# Mutating a nanobody against a Bacillota PEP-utilizing enzyme

A lone glutamate stood out on the mostly nonpolar helical surface where a nanobody (VHH) was modelled against its target, a PEP-utilizing enzyme from Bacillota. All structures and binding effects described here were predicted by computation, and none was measured at the bench.

Target sequence: MPLTGQGRRNGRILTRPEDGDQLQPGEILVTSTTNIGWTPLFPKAAAIVTDVGAPLSHAAIVARELGIPVVVGCGDATAKLVTGDRIVVDGGQGTVRILEKIRESEDQTES

Starting nanobody: DVQLVESGGGLVQPGGSLRLSCAASESISSYKLLAWYRQGPGEQRELVAVILSKGLQDYADSVKGRFTISRDNAKNMVYLLMSNLRPEDTAVYYCNRVRGGPWGQGTQVTVSS

Modelled complex:
């Protein structure tokens, strides 16, 4: 499971559970809210982040059952993050931090 | 690879009940997720119910209150108790551990008067 112990993972922003085959093992699942259709994806994820939710939301309940970190109710995680951003999730403090924004074909001469 | 074999389907009248069984070829006690799916005629396979390793159950809205998923780790079995069946529950039902892997042949449930 968390064999490396590192908290640095790529975020995977999904809007529909039908796109769940895009989630790679060990990525952090980022979405607006979840229901039963999302539950099959949770075991693959290193952590779960949702825009909407409370301590008894579907995402929080399932993630705790599975023993994976979860932060619910972030408000704007799906708006601020893009797939490939490197982020750290602290389920205990309820925080999500962006370590590195992904860049498309970065030109070294520009900043 | 675990083999999962579904059984217990049949023809039933609306309002009736059936209990589907899923036999696993190995111990299921360590599986984090076990699920039932169904696929109706011309439809995509849909998730119906899940059961987690610590016993948490979750259901699709269309079956909530009518279907019950359970597991018996000693017998390596997963069950789906279906009650108050409706014609729209007609489908082939599949059991799966949800991490990929092959689908079984499923078991046909037909609800017709």
């Amino acid at each position: 499971m968390p064999l490396t112990g590192q908290g640095r993972r790529n975020g995977r922003i999904l809007t529909r559970p039908e796109d769940g085959d895009q989630l790679q093992p060990g990525e952090i699942l980022v979405t607006s809210t979840t229901n039963i259709g999302w539950t099959p994806l949770f075991p693959k994820a290193a952590a779960i982040v949702t825009d909407v939710g409370a301590p008894l939301s579907h995402a929080a309940i399932v993630a705790r059952e599975l023993g994976i970190p979860v932060v619910v109710g972030c408000g704007d995680a799906t708006a601020k993050l893009v797939t490939g951003d490197r982020i750290v999730v602290d389920g205990g403090q309820g925080t999500v931090r962006i370590l590195e924004k992904i860049r498309e074909s970065e030109d070294q001469t520009e900043s | 690879d675990v083999q999962l074999v579904e059984s217990g389907g049949g023809l039933v009248q609306p309002g009736g009940s059936l209990r589907l069984s899923c036999a696993a070829s190995e111990s299921i006690s360590s599986y984090k997720l076990l699920a039932w799916y169904r696929q109706g005629p011309g439809e995509q396979r849909e998730l119906v119910a899940v059961i987690l390793s610590k016993g948490l159950q979750d259901y699709a809205d269309s079956v909530k209150g009518r279907f019950t998923i359970s597991r018996d780790n000693a017998k390596n079995m997963v069950y789906l108790l279906m009650s108050n069946l409706r014609p729209e529950d007609t489908a082939v039902y599949y059991c799966n551990r949800v991490r990929g892997g092959p689908w079984g042949q499923g078991t046909q449930v037909t609800v017709s008067s």

Numbering runs sequentially along each chain and follows no antibody scheme. The glutamate, target Glu65, initially hydrogen-bonded to the nanobody's CDR2 backbone at Lys54 and Gly55, while Leu52 and Leu56 of that loop lay against it and target Val62. Elsewhere on the nanobody, framework Leu47 covered target Ile36 and Pro40, CDR1 reached target Thr39, Pro43 and Leu66, and CDR3 met target Pro40. Each nanobody mutant was compared with its parent sequence, the best design up to that point.

## L56R and D58Y

The CDR2 mutant L56R/D58Y ranked worse than the starting sequence. Leu56 had rested on target Ile61, Val62 and Glu65, while Asp58 had touched target Ile36 and hydrogen-bonded to target His58. The mutant had no reliable pose, so charge near nonpolar residues and crowding by tyrosine were only possible explanations.

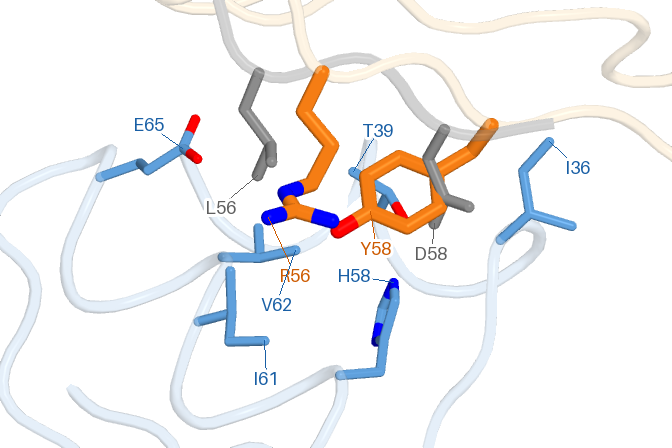
L56R and D58Y near target Ile36, His58, Ile61 and Glu65, with old side chains gray, new ones orange and target residues blue. In every panel, a dashed line is a polar contact in that particular model; only those that persist from model to model count as bonds in the text.

## L52F and D58I

Predicted affinity was higher with L52F and D58I, and this mutant became the parent sequence. Phe52 kept the leucine's contacts with target Val62, Glu65 and Leu66 and also reached target Thr39. Ile58 gave up the hydrogen bond to target His58 but spanned target Ile36 and Val62. More hydrocarbon and less charge probably suited this nonpolar patch, although neither mutation was tested alone.

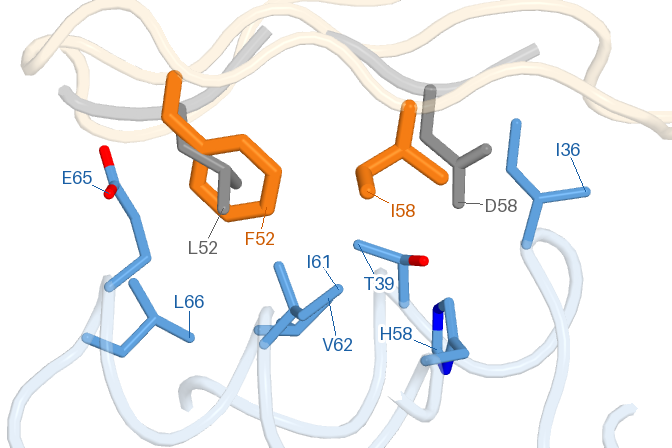
L52F and D58I among target Ile36, Thr39, His58, Val62, Glu65 and Leu66.

## K54I, L56T and Y59F

Together, K54I, L56T and Y59F were predicted to impair binding severely. In the parent's CDR2, Lys54 and Leu56 had both met target Glu65, Leu56 had also covered target Ile61, and Tyr59 had grazed target Ile36. The mutant could not be placed with confidence, leaving the responsible mutation unknown.

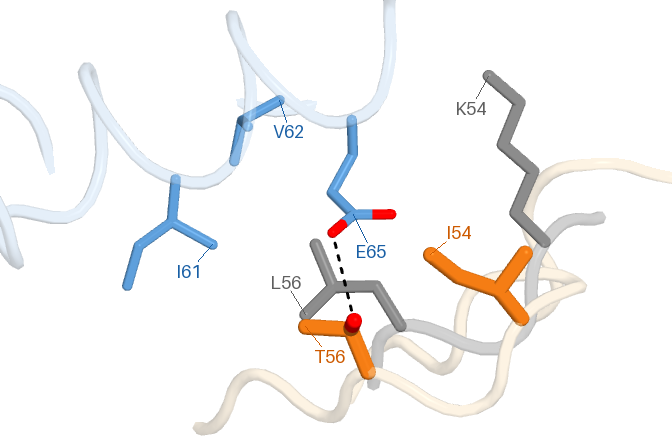
K54I and L56T beside target Ile61, Val62 and Glu65.

## L33Q and Y59E

The L33Q/Y59E mutant underperformed by a wide margin in silico. Leu33 in CDR1 had leaned on target Pro43, and Tyr59 had sat at the edge of target Ile36. No dependable pose emerged, but an amide and a carboxylate may have been poor partners for those nonpolar side chains.

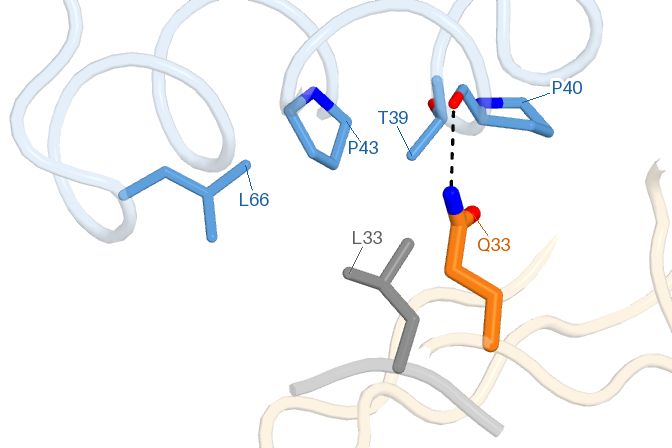
L33Q with target Thr39, Pro40, Pro43 and Leu66.

## K54N and I58M

With K54N and I58M, predicted affinity was lower. Asn54 formed a hydrogen bond to target Glu65, and Met58 added target His58 and Ile61 to the isoleucine's contacts. Meanwhile, nanobody Leu56 lost target Ile61. The flexible methionine may have displaced its neighbor, though the contacts did not clearly explain the decline.

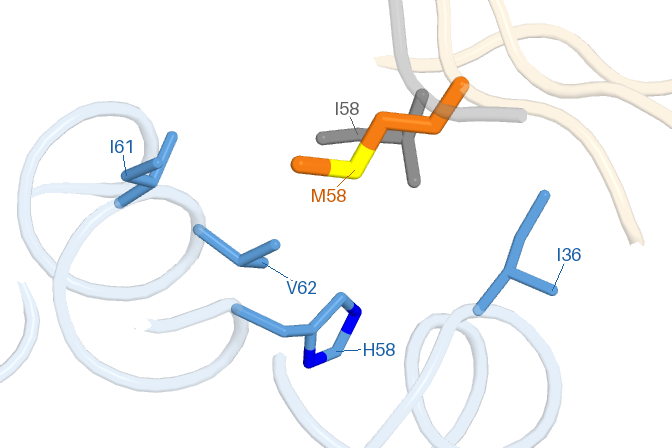
I58M facing target Ile36, His58, Ile61 and Val62.

## F52H and V98A

Pairing F52H with V98A gave a mutant that ranked far worse. Phe52 had lain across target Thr39, Val62, Glu65 and Leu66, and Val98 in CDR3 had covered target Pro40. A smaller polar ring and a shortened side chain plausibly weakened both patches, but there was no trustworthy pose to check.

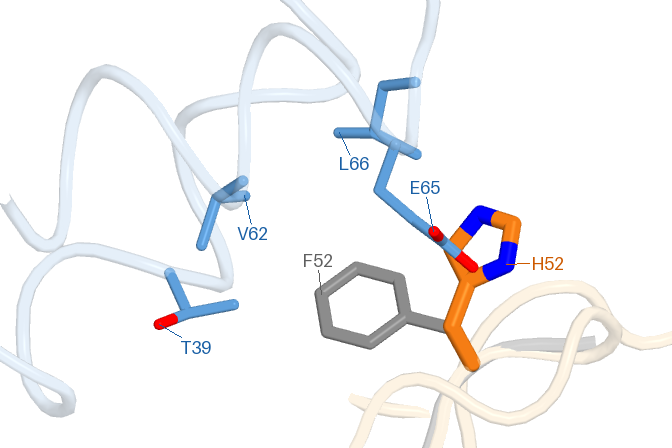
F52H laid onto the parent's pose, with target Thr39, Val62, Glu65 and Leu66.

## Y59F and V98F

The mutant carrying Y59F and V98F was predicted to bind worse. Phe59 only brushed target Ile36, as tyrosine had, and Phe98 made less contact with target Pro40 than valine had. Nanobody Lys32 gained target Leu66, but Ile58 lost target Val62. The ring at position 98 may have been too bulky to settle against the proline.

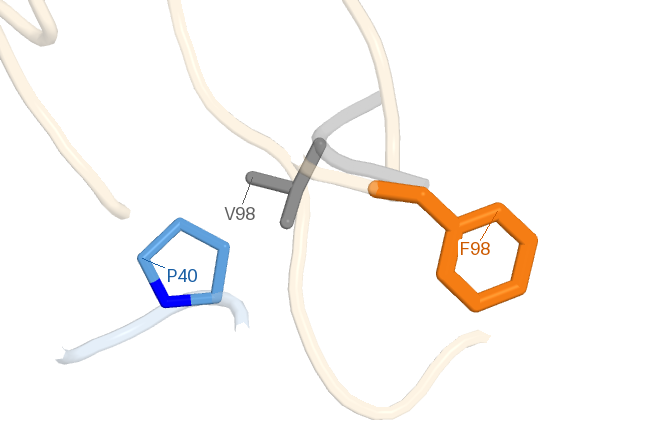
V98F next to target Pro40.

## K54A, Y59R and R99Y

The combination of K54A, Y59R and R99Y underperformed the parent in silico. Ala54 scarcely reached target Glu65, and nanobody Leu56 lost target Ile61. Arg59 remained at the fringe of target Ile36, and CDR3 position 99 had no stable contact before or after. Thinner packing along CDR2 was a plausible cause.

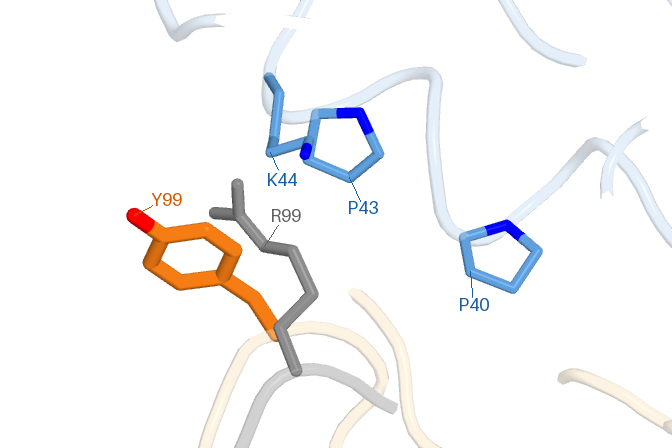
R99Y shown with target Pro40, Pro43 and Lys44.

## K54R and R99K

K54R and R99K left predicted affinity essentially unchanged, and the parent was retained. Arg54 touched target Glu65 more lightly than lysine had, while Lys99, like the arginine before it, found no lasting partner. Both mutations preserved positive charge, which may explain the small effect.

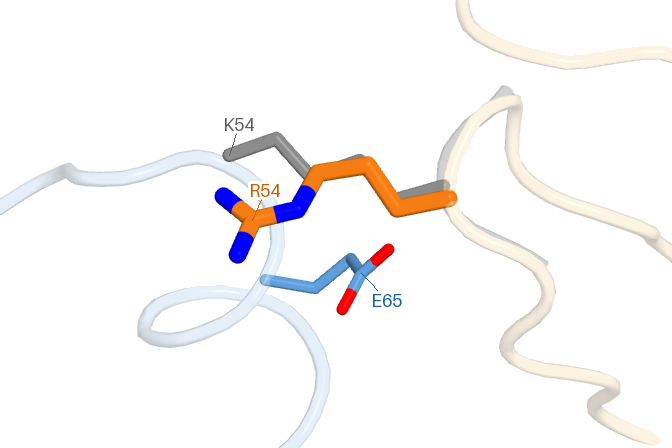
K54R beside target Glu65.

## F52N and L56E

Predicted affinity was much lower after F52N and L56E. No confident binding geometry was found. Asparagine removed the ring that had covered target Val62 and Leu66, and glutamate put a negative charge where Leu56 had met target Ile61 and Glu65. Lost packing and charge repulsion could both have contributed.

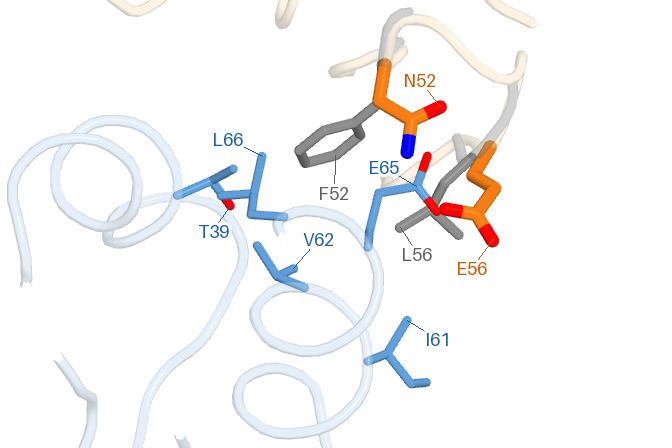
F52N and L56E laid onto the parent's pose, near target Ile61, Val62, Glu65 and Leu66.

## K54I, G55L and V98L

The K54I/G55L/V98L mutant ranked far worse. Lys54 and, marginally, Gly55 had contacted target Glu65, while Val98 had sat on target Pro40. Glycine permits backbone turns that leucine resists, so CDR2 may have been strained. The mutant's placement was uncertain, however, and either of the other mutations could have been responsible.

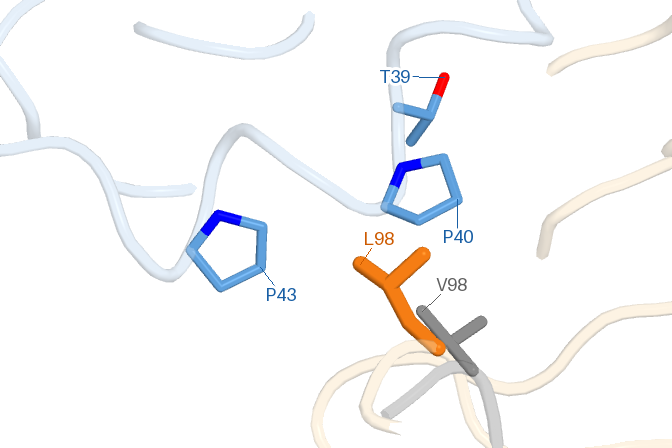
V98L laid onto the parent's pose, with target Thr39, Pro40 and Pro43.

## F52K and R99S

F52K with R99S was predicted to impair binding greatly, and the complex could not be modelled reliably. Arg99 had held no steady contact, whereas Phe52 had been central to the interface. Placing a charged lysine against target Val62 and Leu66 was therefore the likelier problem, though it was not isolated.

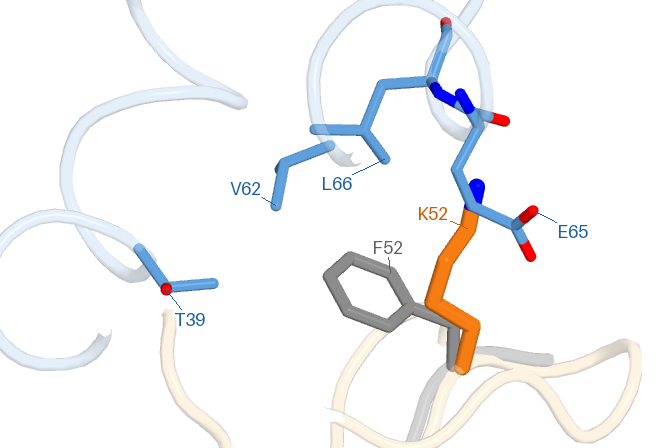
F52K laid onto the parent's pose, among target Thr39, Val62, Glu65 and Leu66.

## L56K and R99N

A mutant with L56K and R99N was predicted to bind worse. Lys56 still lay against target Ile61 and Glu65, and Asn99 skimmed target Pro40 and Pro43. On the nanobody, Leu33 gained target Leu66, Ile58 traded target Val62 for target His58, and Lys54 lost target Glu65. A further positive charge near the glutamate apparently did not offset these shifts.

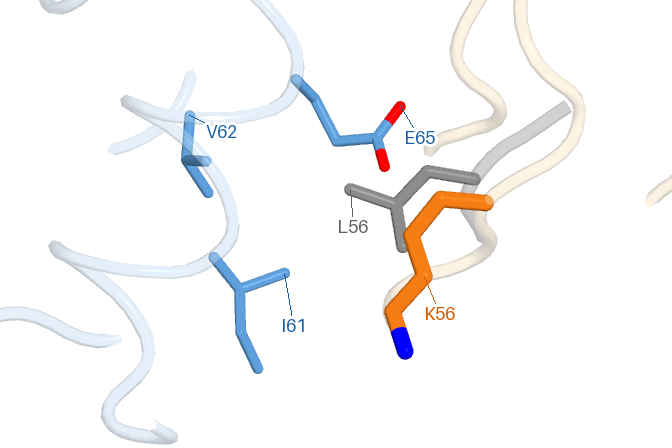
L56K alongside target Ile61, Val62 and Glu65.

## F52W and L56P

Introducing F52W and L56P made the nanobody rank far worse. No credible pose showed what became of the contacts around target Ile61, Val62 and Glu65. Tryptophan may have overfilled the space occupied by Phe52, or proline may have distorted the CDR2 backbone.

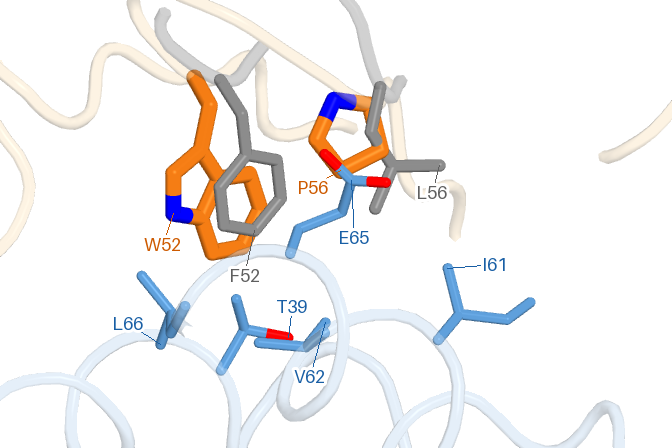
F52W and L56P with target Thr39, Ile61, Val62, Glu65 and Leu66.

## L33M, L56T and R99N

The L33M/L56T/R99N mutant outperformed the parent in silico and replaced it. Met33 lay against target Leu66, whereas leucine had met target Pro43. Thr56 gave up target Ile61 but hydrogen-bonded to target Glu65, and Asn99 settled on target Pro40 with a hydrogen bond to its backbone.

These bonds may have outweighed the contacts that nanobody Val50, Lys54 and Ile58 lost with target Thr39, Glu65 and Val62, respectively. L56T and R99N had each appeared in a poorer mutant, a reminder that a combination's result need not apply to each member.

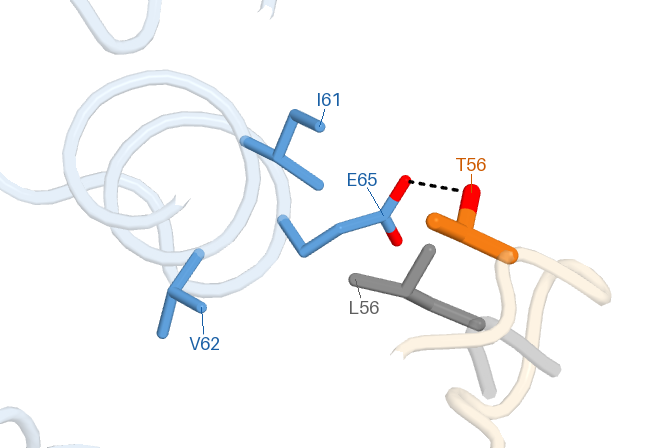
L56T near target Ile61, Val62 and Glu65.

## K54S and V98I

Adding K54S and V98I to the new parent was predicted to improve binding, and both were kept. Ser54 hydrogen-bonded to target Glu65, which Lys54 had by then only grazed. Ile98 stayed on target Pro40, retaining valine's branched shape with an extra carbon. Either the hydroxyl or the larger nonpolar side chain could have supplied the gain.

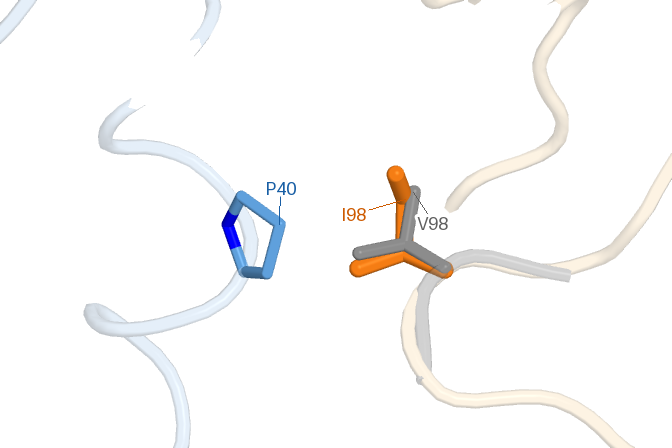
V98I against target Pro40.

## The final design and the target's preferences

The best design carried L33M, L52F, K54S, L56T, D58I, V98I and R99N. It ranked far better than the starting nanobody, and its interface was predicted with confidence.

Final sequence: DVQLVESGGGLVQPGGSLRLSCAASESISSYKMLAWYRQGPGEQRELVAVIFSSGTQIYADSVKGRFTISRDNAKNMVYLLMSNLRPEDTAVYYCNRINGGPWGQGTQVTVSS

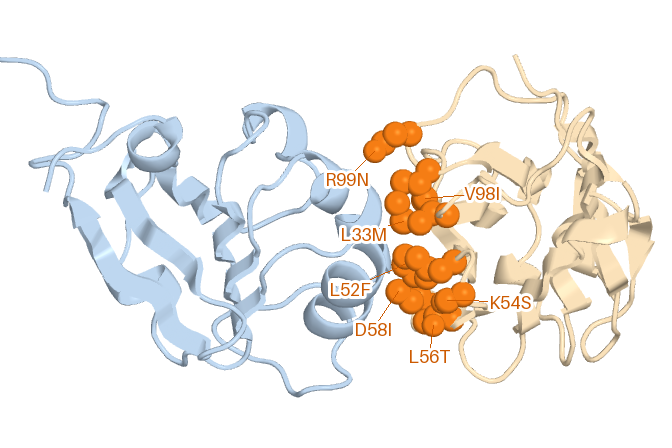
The whole final complex, with the target pale blue, the nanobody pale orange and side chains that differ from the start as orange spheres.

The predictions favored nonpolar packing bordered by short, neutral hydrogen-bond donors. On the nanobody, Phe52 covered target Val62 and Glu65, while Leu47, Val50 and Ile58 gathered around target Ile36. Met33 met target Leu66, and a beta-branched isoleucine at position 98 sat on target Pro40. The hydroxyl-bearing Ser54 and Thr56 bonded to target Glu65, with nanobody Lys32 engaging its backbone and Asn99 the backbone of target Pro40.

The predictions disfavored mutants with polar, charged or oversized replacements for Phe52, charge or proline at position 56, leucine in place of Gly55, or alanine, leucine or phenylalanine at position 98. All of these came with other mutations, so each warning remained tentative. Around target Glu65, the best-ranked design used small hydroxyl side chains, and mutants offering a new lysine or arginine there brought no predicted gain.